The target is a luciferase-like domain-containing protein from Geodia barretti, or possibly one domain of it: MDIEELKTNLQEYKDEWRSAGHPGDGGDINVRVPMYIAPSESEAIEEPKDSIEAFFSRQRELFEYSLGRQGVEVSEKRQARYEKLANSTYEDLLETRVIFGSPEQVIDRLHEFQDMLGITGITAELNPGGFLPKQAVQRSLALLTQEVMPEFK

The starting design is a 78-residue minibinder: SDAAQLRLVRLLPAGQNVTIEPFRDADGQLVFRVTTESGVVFEIILGLRPGEDEDDAKLSDEELLIKYDLRVQDALNQ

The two are predicted to dock like this:
Amino acid sequence: MDIEELKTNLQEYKDEWRSAGHPGDGGDINVRVPMYIAPSESEAIEEPKDSIEAFFSRQRELFEYSLGRQGVEVSEKRQARYEKLANSTYEDLLETRVIFGSPEQVIDRLHEFQDMLGITGITAELNPGGFLPKQAVQRSLALLTQEVMPEFK
Amino acid sequence: SDAAQLRLVRLLPAGQNVTIEPFRDADGQLVFRVTTESGVVFEIILGLRPGEDEDDAKLSDEELLIKYDLRVQDALNQ
Repeated sequence: MDIEELKTNLQEYKDEWRSAGHPGDGGDINVRVPMYIAPSESEAIEEPKDSIEAFFSRQRELFEYSLGRQGVEVSEKRQARYEKLANSTYEDLLETRVIFGSPEQVIDRLHEFQDMLGITGITAELNPGGFLPKQAVQRSLALLTQEVMPEFK
Repeated sequence: SDAAQLRLVRLLPAGQNVTIEPFRDADGQLVFRVTTESGVVFEIILGLRPGEDEDDAKLSDEELLIKYDLRVQDALNQ
């Protein structure tokens, strides 16, 4: 999920909500994001890297396969979104598509999400890319529940 | 293995009283909705691969905590 795209989409949703006569900026808004928490920043960045990069590499292959098929139509917006993803570095993904960090970094990032986007809930995908070992997912879960969640009252 | 994932979520302390509600989304993905005392909602997808938890079904809750070193809280609270 690109945060700039998300911000734009949520603003459109909020505009529609208000134009329909509903109070406030919108109803409950829940955002689903890949999340990984480790005791240090370096662990949080390095441990999920291969898993999430393999996932995006697979998505690029599937998109390129669909482009090669006769009769498949792709909008300019979908093509531009694909090209942005295809040219992204891991550092770009860390800034725009995932929440990876130490507990303190994740807390700060979630507060930014609340402040910038006005979201009311989050769905944390704790196995970014699907290939993390079980123990890494379980450690991230423990840090989410023990260190991160208590900071949100 | 949905039961094993639910069991792990229920064993982890959240630092406050929470309500845990499992459900499947439209794609069949197991999701755990965790609601804090203040009403804040976190949804959690563990995404564990099939078969990784087959042996875990045989373990007691204490054995499971020891095996996966869910004592992270103790290390962080020093």

The site combines a strand edge with a helical surface. The binder's third strand pairs with the target's backbone at Ile122, Ala124 and Leu126, while binder side chains cover a hydrophobic patch that includes the target's Leu141, Leu144, Met149 and Phe152. The target's Arg32, Lys134 and Lys153 lie around it. Every structure and outcome here is computed, and none is measured. Each mutant is made from the baseline, the best design so far, and compared with it.

Is predicted binding stronger or weaker with R49D? Neither; it is about equal. The binder's loop residue Arg49 only grazes the target's Gly130, Phe131 and Leu132, and aspartate makes no lasting contact. The binder settles a little differently, but the arginine seems to contribute little, and the baseline stands.

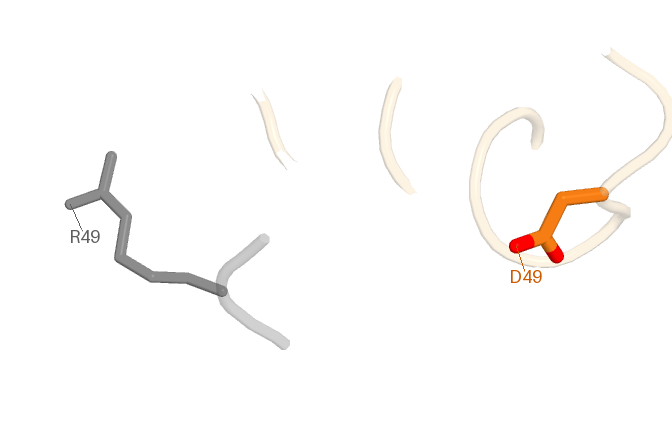
R49D, with the old binder laid onto the new pose and no target residue near enough to draw; close-ups show old side chains in gray, new ones in orange and target residues in blue. These views use one predicted model apiece and draw its polar contacts as dashes; the text goes by what most predictions agree on, which may be fewer bonds.

True or false: does F42Y strengthen predicted binding? False; it becomes far weaker. Phe42, on the binder's third strand, nestles among the target's Leu110, Ile122, Leu144, Met149 and Phe152. With tyrosine, the binder cannot be placed reliably, so there are no new contacts to read. The added hydroxyl probably finds neither room nor a hydrogen-bond partner in this oily pocket. Phenylalanine stays.

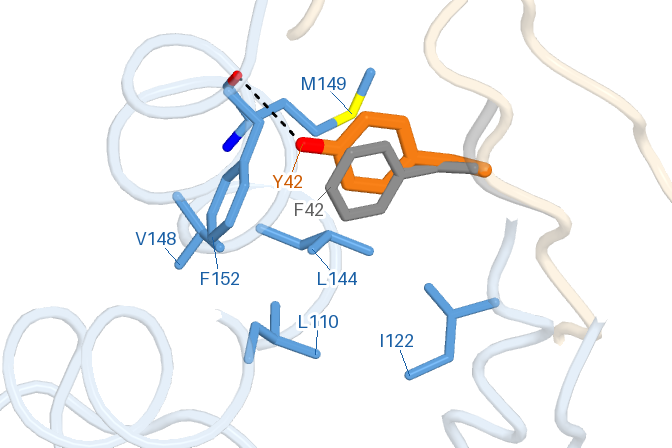
F42Y among the target's Leu110, Ile122, Leu144, Val148, Met149 and Phe152.

Does E52T raise predicted binding? It doesn't; binding is flat. Glu52, in the binder's second helix, makes a backbone hydrogen bond with the target's Lys134, and threonine loses it. The binder's Leu8 meanwhile reaches the target's Leu141. Either the bond matters little or the gain offsets it, and the change is dropped.

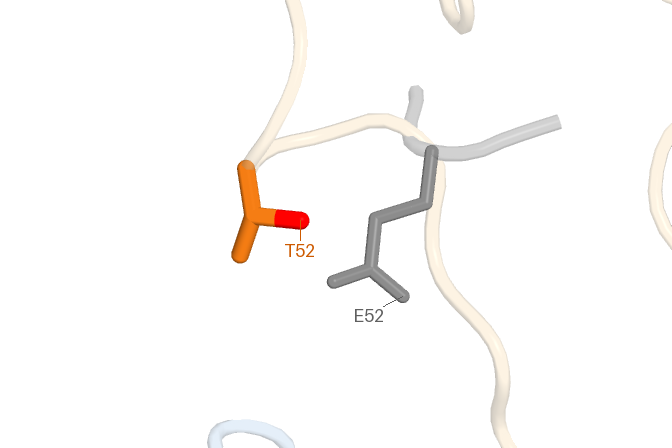
E52T, with the old binder laid onto the new pose and no target residue close enough to show.

Do L48M and D56E together make modelled binding stronger or weaker? It comes out about the same. The binder's loop residue Leu48 rests against the target's Lys134 and Val137, whereas methionine lies against Gly130. In the second helix, Glu56 fails to keep the salt bridge that Asp56 makes with that lysine. The binder moves, and its Leu11 picks up the target's Leu141 and Gln146, perhaps compensating. Neither change is kept.

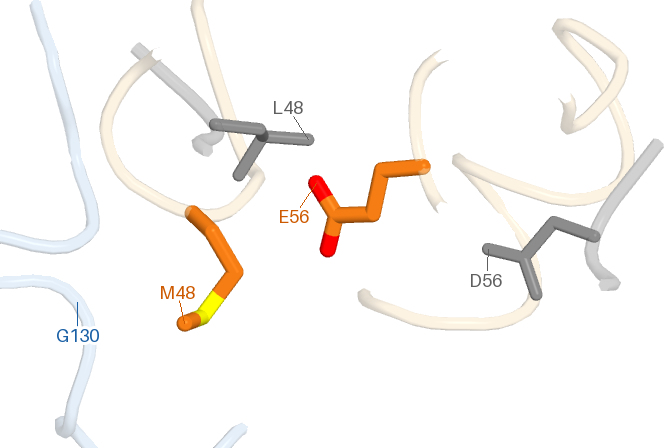
L48M and D56E with the target's Gly130, the old binder laid onto the new pose.

Is it true that R49L with L70Y strengthens predicted binding? No; it is essentially unchanged. Leu49 merely brushes the target's Lys134, a contact as faint as the arginine's. At position 70, in the binder's fourth helix, neither leucine nor tyrosine holds on to the target. Hydrophobic surface presumably earns little without a partner to bury it against, and the baseline remains.

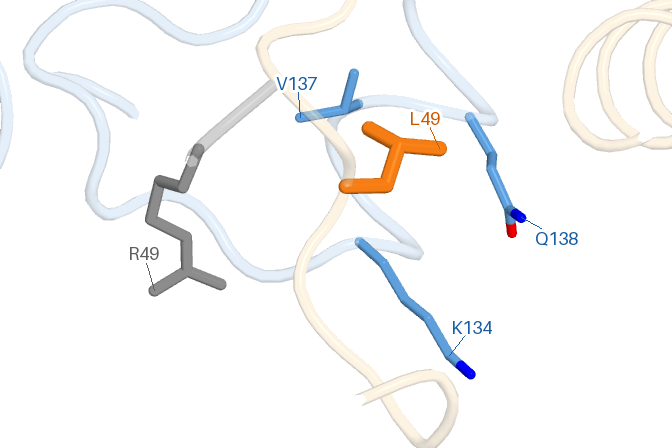
R49L near the target's Lys134, Val137 and Gln138, with the old binder laid onto the new pose.

Do V40I and D69N raise predicted binding? They do. Val40, on the binder's third strand, leans on the target's Phe152 and Lys153; the larger isoleucine touches these more lightly but also reaches toward Gln114 and Thr120. Asn69, in a binder loop, skims the target's Gln146, where aspartate has no stable contact. The binder's Leu70 gains the target's Thr145, while other contacts, including the salt bridge to the target's Arg32, disappear. These mixed shifts do not clearly explain the gain or single out either change. Both enter the baseline.

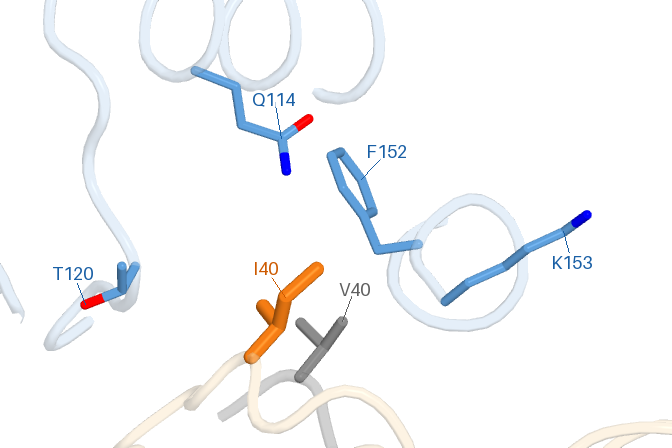
V40I with the target's Gln114, Thr120, Phe152 and Lys153.

Stronger or weaker: what is predicted for L12V with F42L? Weaker. Leu12, in the binder's first helix, meets the target's Thr145 in this baseline, and the shorter valine loses touch. Leu42 keeps the target's Ile122 and Met149 and adds Leu144, but gives up Phe152, the ring's aromatic partner. Both changes remove hydrophobic bulk, so either could be responsible, and both are discarded.

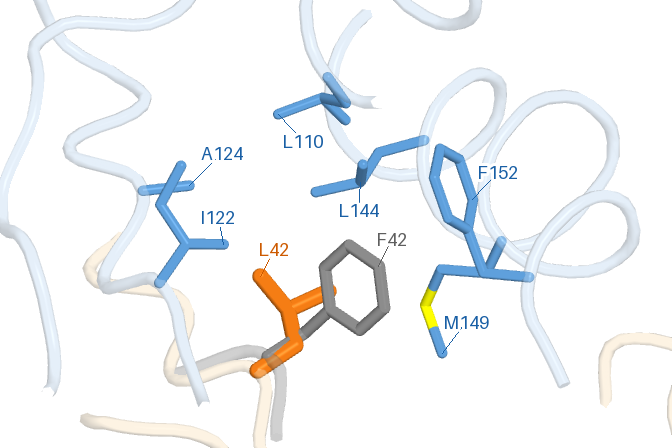
F42L among the target's Leu110, Ile122, Ala124, Leu144, Met149 and Phe152.

True or false: do F42V and G47S improve modelled binding? False; it falls sharply. Of the ring's partners on the target, Val42 retains only Met149. The binder's loop residue Gly47 makes a backbone hydrogen bond to the target's Asn127, which serine loses, possibly because the loop needs glycine's flexibility. The binder is displaced, and its Val41 no longer pairs with the target's Thr120. An underfilled pocket is a plausible cause, though the serine may share the blame. The baseline is retained.

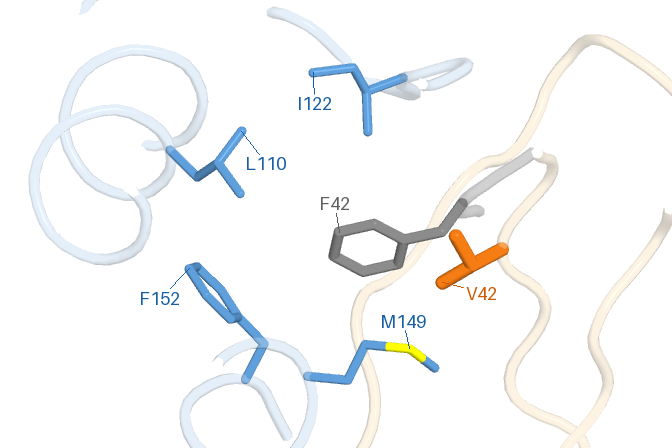
F42V with the target's Leu110, Ile122, Met149 and Phe152.

Do T36D and R49E raise predicted binding? They don't; they lower it greatly. Thr36, on the binder's second strand, lies against the target's Lys153, while aspartate only grazes Met149 and Pro150. Position 49 trades the target's Phe131 for a faint contact with Lys134. The binder shifts, losing the hydrogen bond from its Ser38 to the target's Lys153 and the strand pairing at its Val41. Since position 49 tolerates aspartate in the starting design, suspicion falls on the new charge at 36, beside the hydrophobic patch, but no mutant tests it alone. Neither change is adopted.

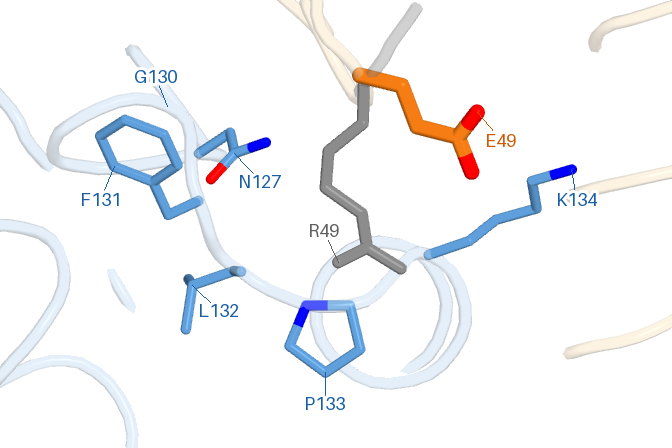
R49E near the target's Asn127, Gly130, Phe131, Leu132, Pro133 and Lys134.

Is the mutant with S38D and L48H predicted to bind more strongly or more weakly? More weakly. The binder's loop residue Ser38 hydrogen-bonds to the backbone of the target's Lys153. Aspartate still touches that residue but, lacking a hydroxyl to donate, loses the bond. The more polar His48 abandons leucine's contacts with the target's Lys134 and Val137. Methionine also loses those without a net penalty, so their loss may not be the whole explanation. Both changes are set aside.

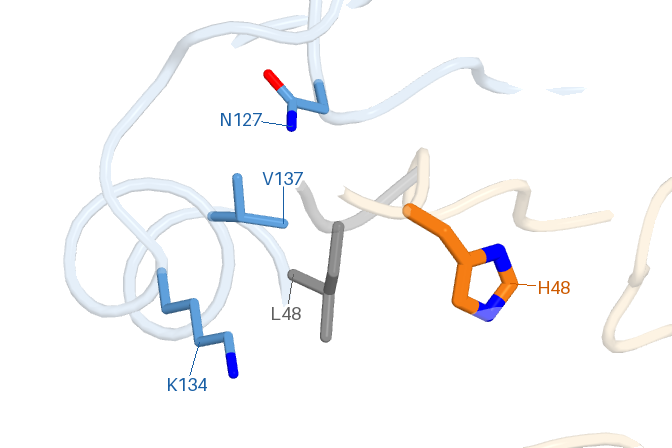
L48H with the target's Asn127, Lys134 and Val137.

Is it true that P13L with L70P strengthens predicted binding? True; it improves. In the binder's first helix, Pro13 touches the target's Pro150, whereas leucine lies across Thr145 and Met149. In the fourth helix, position 70 moves from the target's Leu141 and Thr145 to Arg139 and Leu143. The binder's Leu8 and Leu12 now both reach the target's Leu141. The first helix appears to take over ground that Leu70 vacates, giving a better hydrophobic fit. The credit belongs to the pair, and both are carried forward.

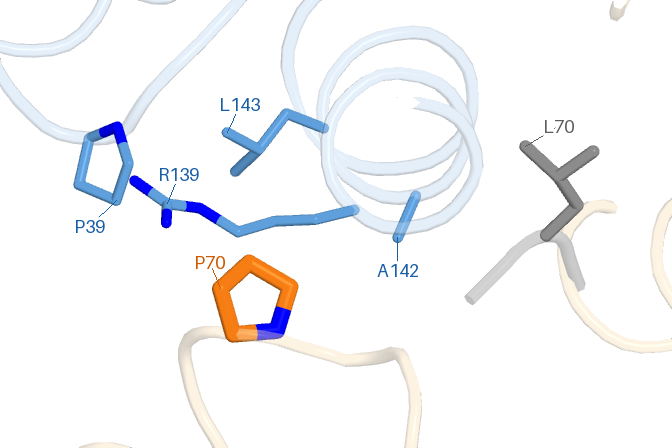
L70P with the target's Pro39, Arg139, Ala142 and Leu143, the old binder laid onto the new pose.

Does I45V raise modelled binding? It doesn't; binding stays level. On the binder's third strand, valine keeps isoleucine's backbone hydrogen bonds to the target's Ala124 and Leu126 and its contact with Glu125, but lets go of Thr123. Both residues are branched and suit a strand, so the backbone pairing may be what counts here. Ile45 remains.

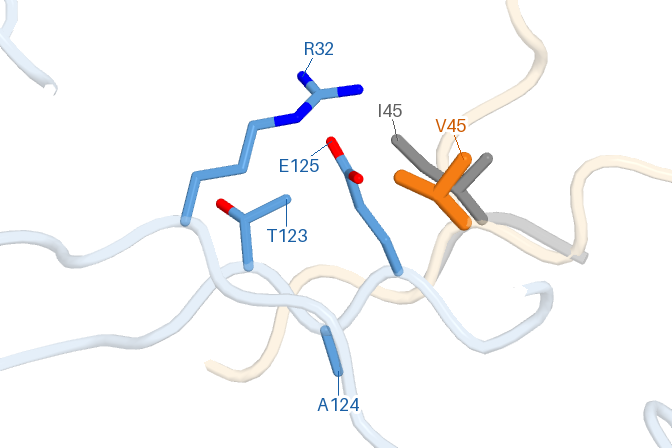
I45V with the target's Arg32, Thr123, Ala124 and Glu125.

Which way does L46K move predicted binding, stronger or weaker? Stronger. Leu46, in the loop after the binder's third strand, contacts the target's Val137 and Leu141. Lysine gives up Val137, keeps Leu141, and both lies along Gln138 and hydrogen-bonds to it, while the binder's Tyr68 loses its own bond to that glutamine. Lysine likely suits this boundary because its carbon chain covers hydrophobic surface while its amine reaches a polar partner. This single change joins the baseline.

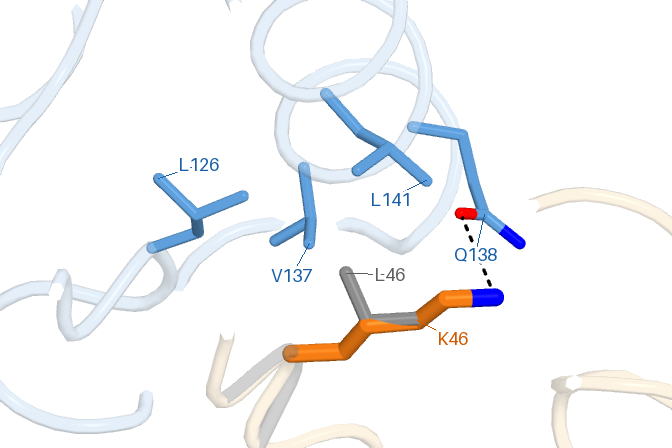
L46K with the target's Leu126, Val137, Gln138 and Leu141.

True or false: does K67F strengthen computed binding? False; it is about the same. Lys67, in the binder's third helix, sits near the like charge of the target's Lys134. Phenylalanine removes that pairing and rests against the target's Gln135. Any repulsion may already be weak, since water screens exposed charges. The lysine stays.

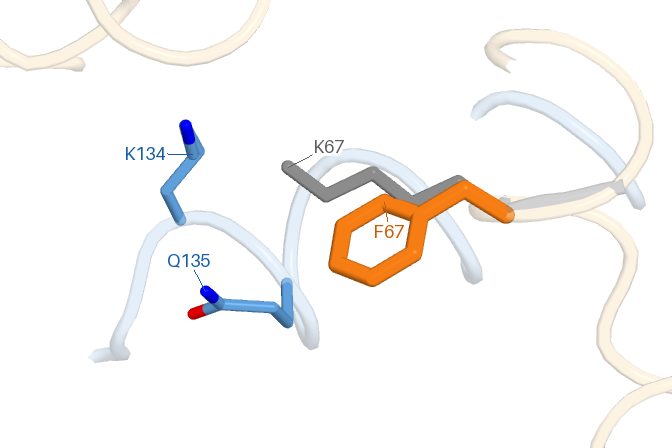
K67F beside the target's Lys134 and Gln135.

Does D25E raise predicted binding? No; it holds steady. Asp25, on the binder's first strand, forms a salt bridge with the target's Arg32, and glutamate does likewise. A flexible arginine can presumably accommodate either length of acid, and the baseline keeps aspartate.

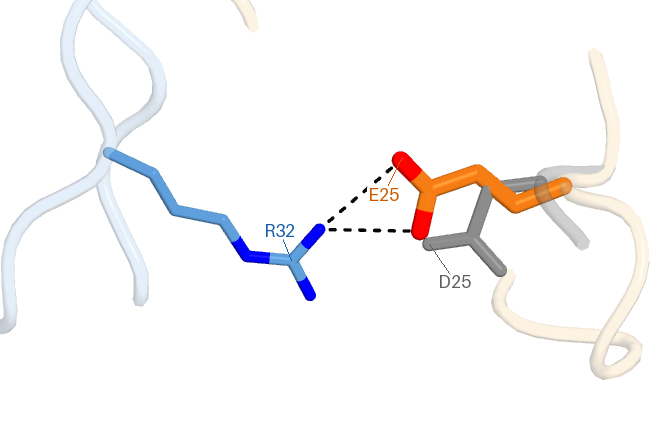
D25E with the target's Arg32.

Do E43W and D53P leave predicted binding stronger or weaker? Neither; it is roughly equal. On the binder's third strand, tryptophan preserves Glu43's backbone bonds to the target's Ile122 and Ala124 and still covers Thr123, though without hydrogen-bonding to it. In the second helix, Pro53 makes a backbone hydrogen bond with the target's Lys134, which Asp53 only brushes. Gains and losses elsewhere may cancel, and the pair is not kept.

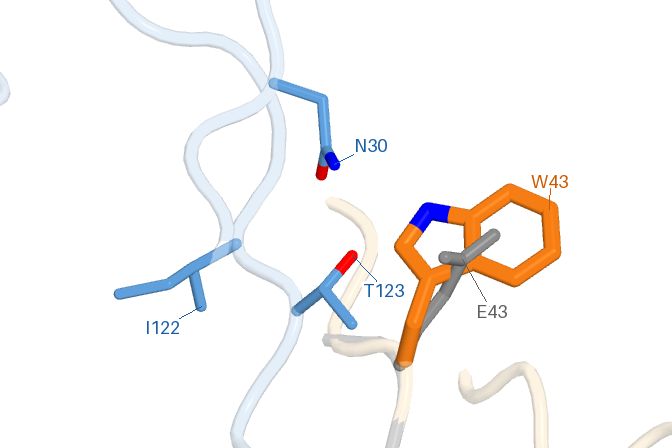
E43W with the target's Asn30, Ile122 and Thr123.

Is it true that P70I with R71E strengthens modelled binding? No; it weakens it. In the binder's fourth helix, Pro70 fits against the target's Pro39, Arg139 and Leu143, whereas isoleucine reaches only Ala142. The binder's Arg71 forms a salt bridge with the target's Glu147; glutamate, now carrying the same charge as that partner, loses contact. Either loss could account for the decline, and the baseline is unchanged.

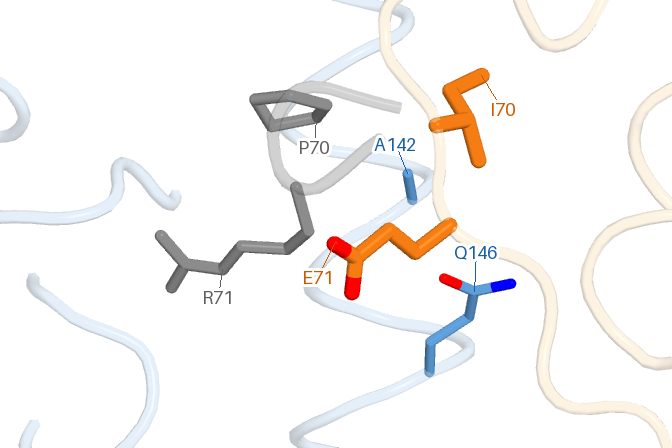
P70I and R71E with the target's Ala142 and Gln146, the old binder laid onto the new pose.

Does D55E raise predicted binding? It doesn't; binding is flat. Asp55, in the binder's second helix, scarcely reaches the target's Lys134, and the longer glutamate forms a salt bridge with it. The binder's Asp56 already pairs with this lysine in the baseline, so another acid may add little. The change is left out.

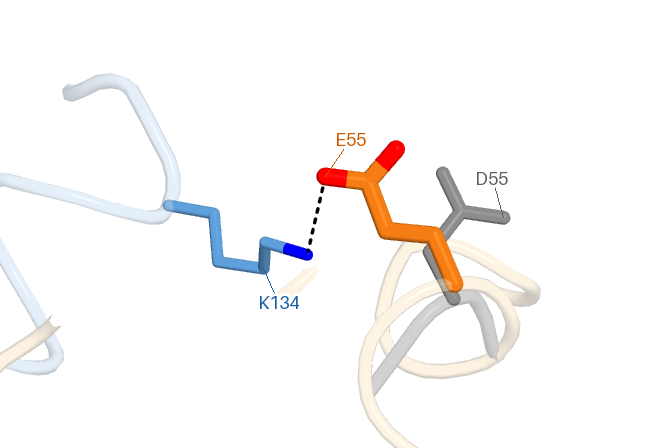
D55E with the target's Lys134.

The best design overall carries P13L, V40I, L46K, D69N and L70P. It is predicted to bind far better than the start, and its interface is modelled with confidence: SDAAQLRLVRLLLAGQNVTIEPFRDADGQLVFRVTTESGIVFEIIKGLRPGEDEDDAKLSDEELLIKYNPRVQDALNQ

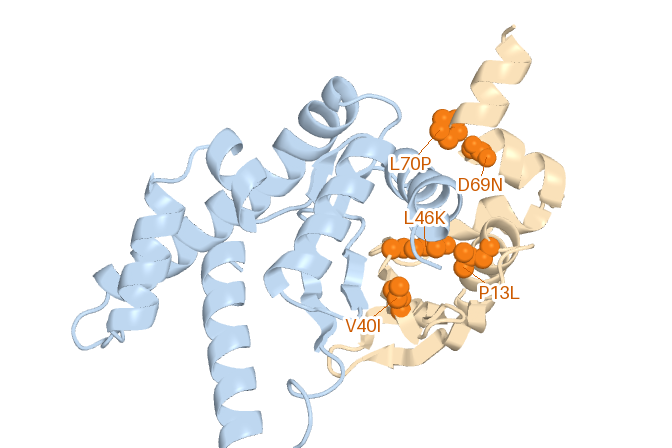
The final complex, with the target in pale blue, the binder in pale orange and side chains that differ from the start as orange spheres.

What, then, does this target want from a binder? The predictions favor a strand, binder residues 41 to 45, paired with the target's edge from Thr120 to Leu126 and followed by Gly47 bonding to the target's Asn127. They favor phenylalanine at binder position 42, filling the hydrophobic pocket, with Ile40 and Ile44 alongside. Tyrosine there is strongly disfavored, and smaller side chains appear only in mutants predicted to bind more weakly.

Along the target's helical surface, the predictions favor leucines at binder positions 8, 12 and 13, and lysine at 46, spanning the target's Leu141 and Gln138. Proline at binder position 70 and arginine at 71, facing the target's Leu143 and Glu147, are best kept, as are the binder's Thr36 and Ser38 beside the target's Lys153. Acids at 36, 38 and 71 are worth avoiding, although each is tested only alongside another change. Reworking the binder's contacts with the target's Lys134, or lengthening the acid opposite Arg32, brings no predicted gain.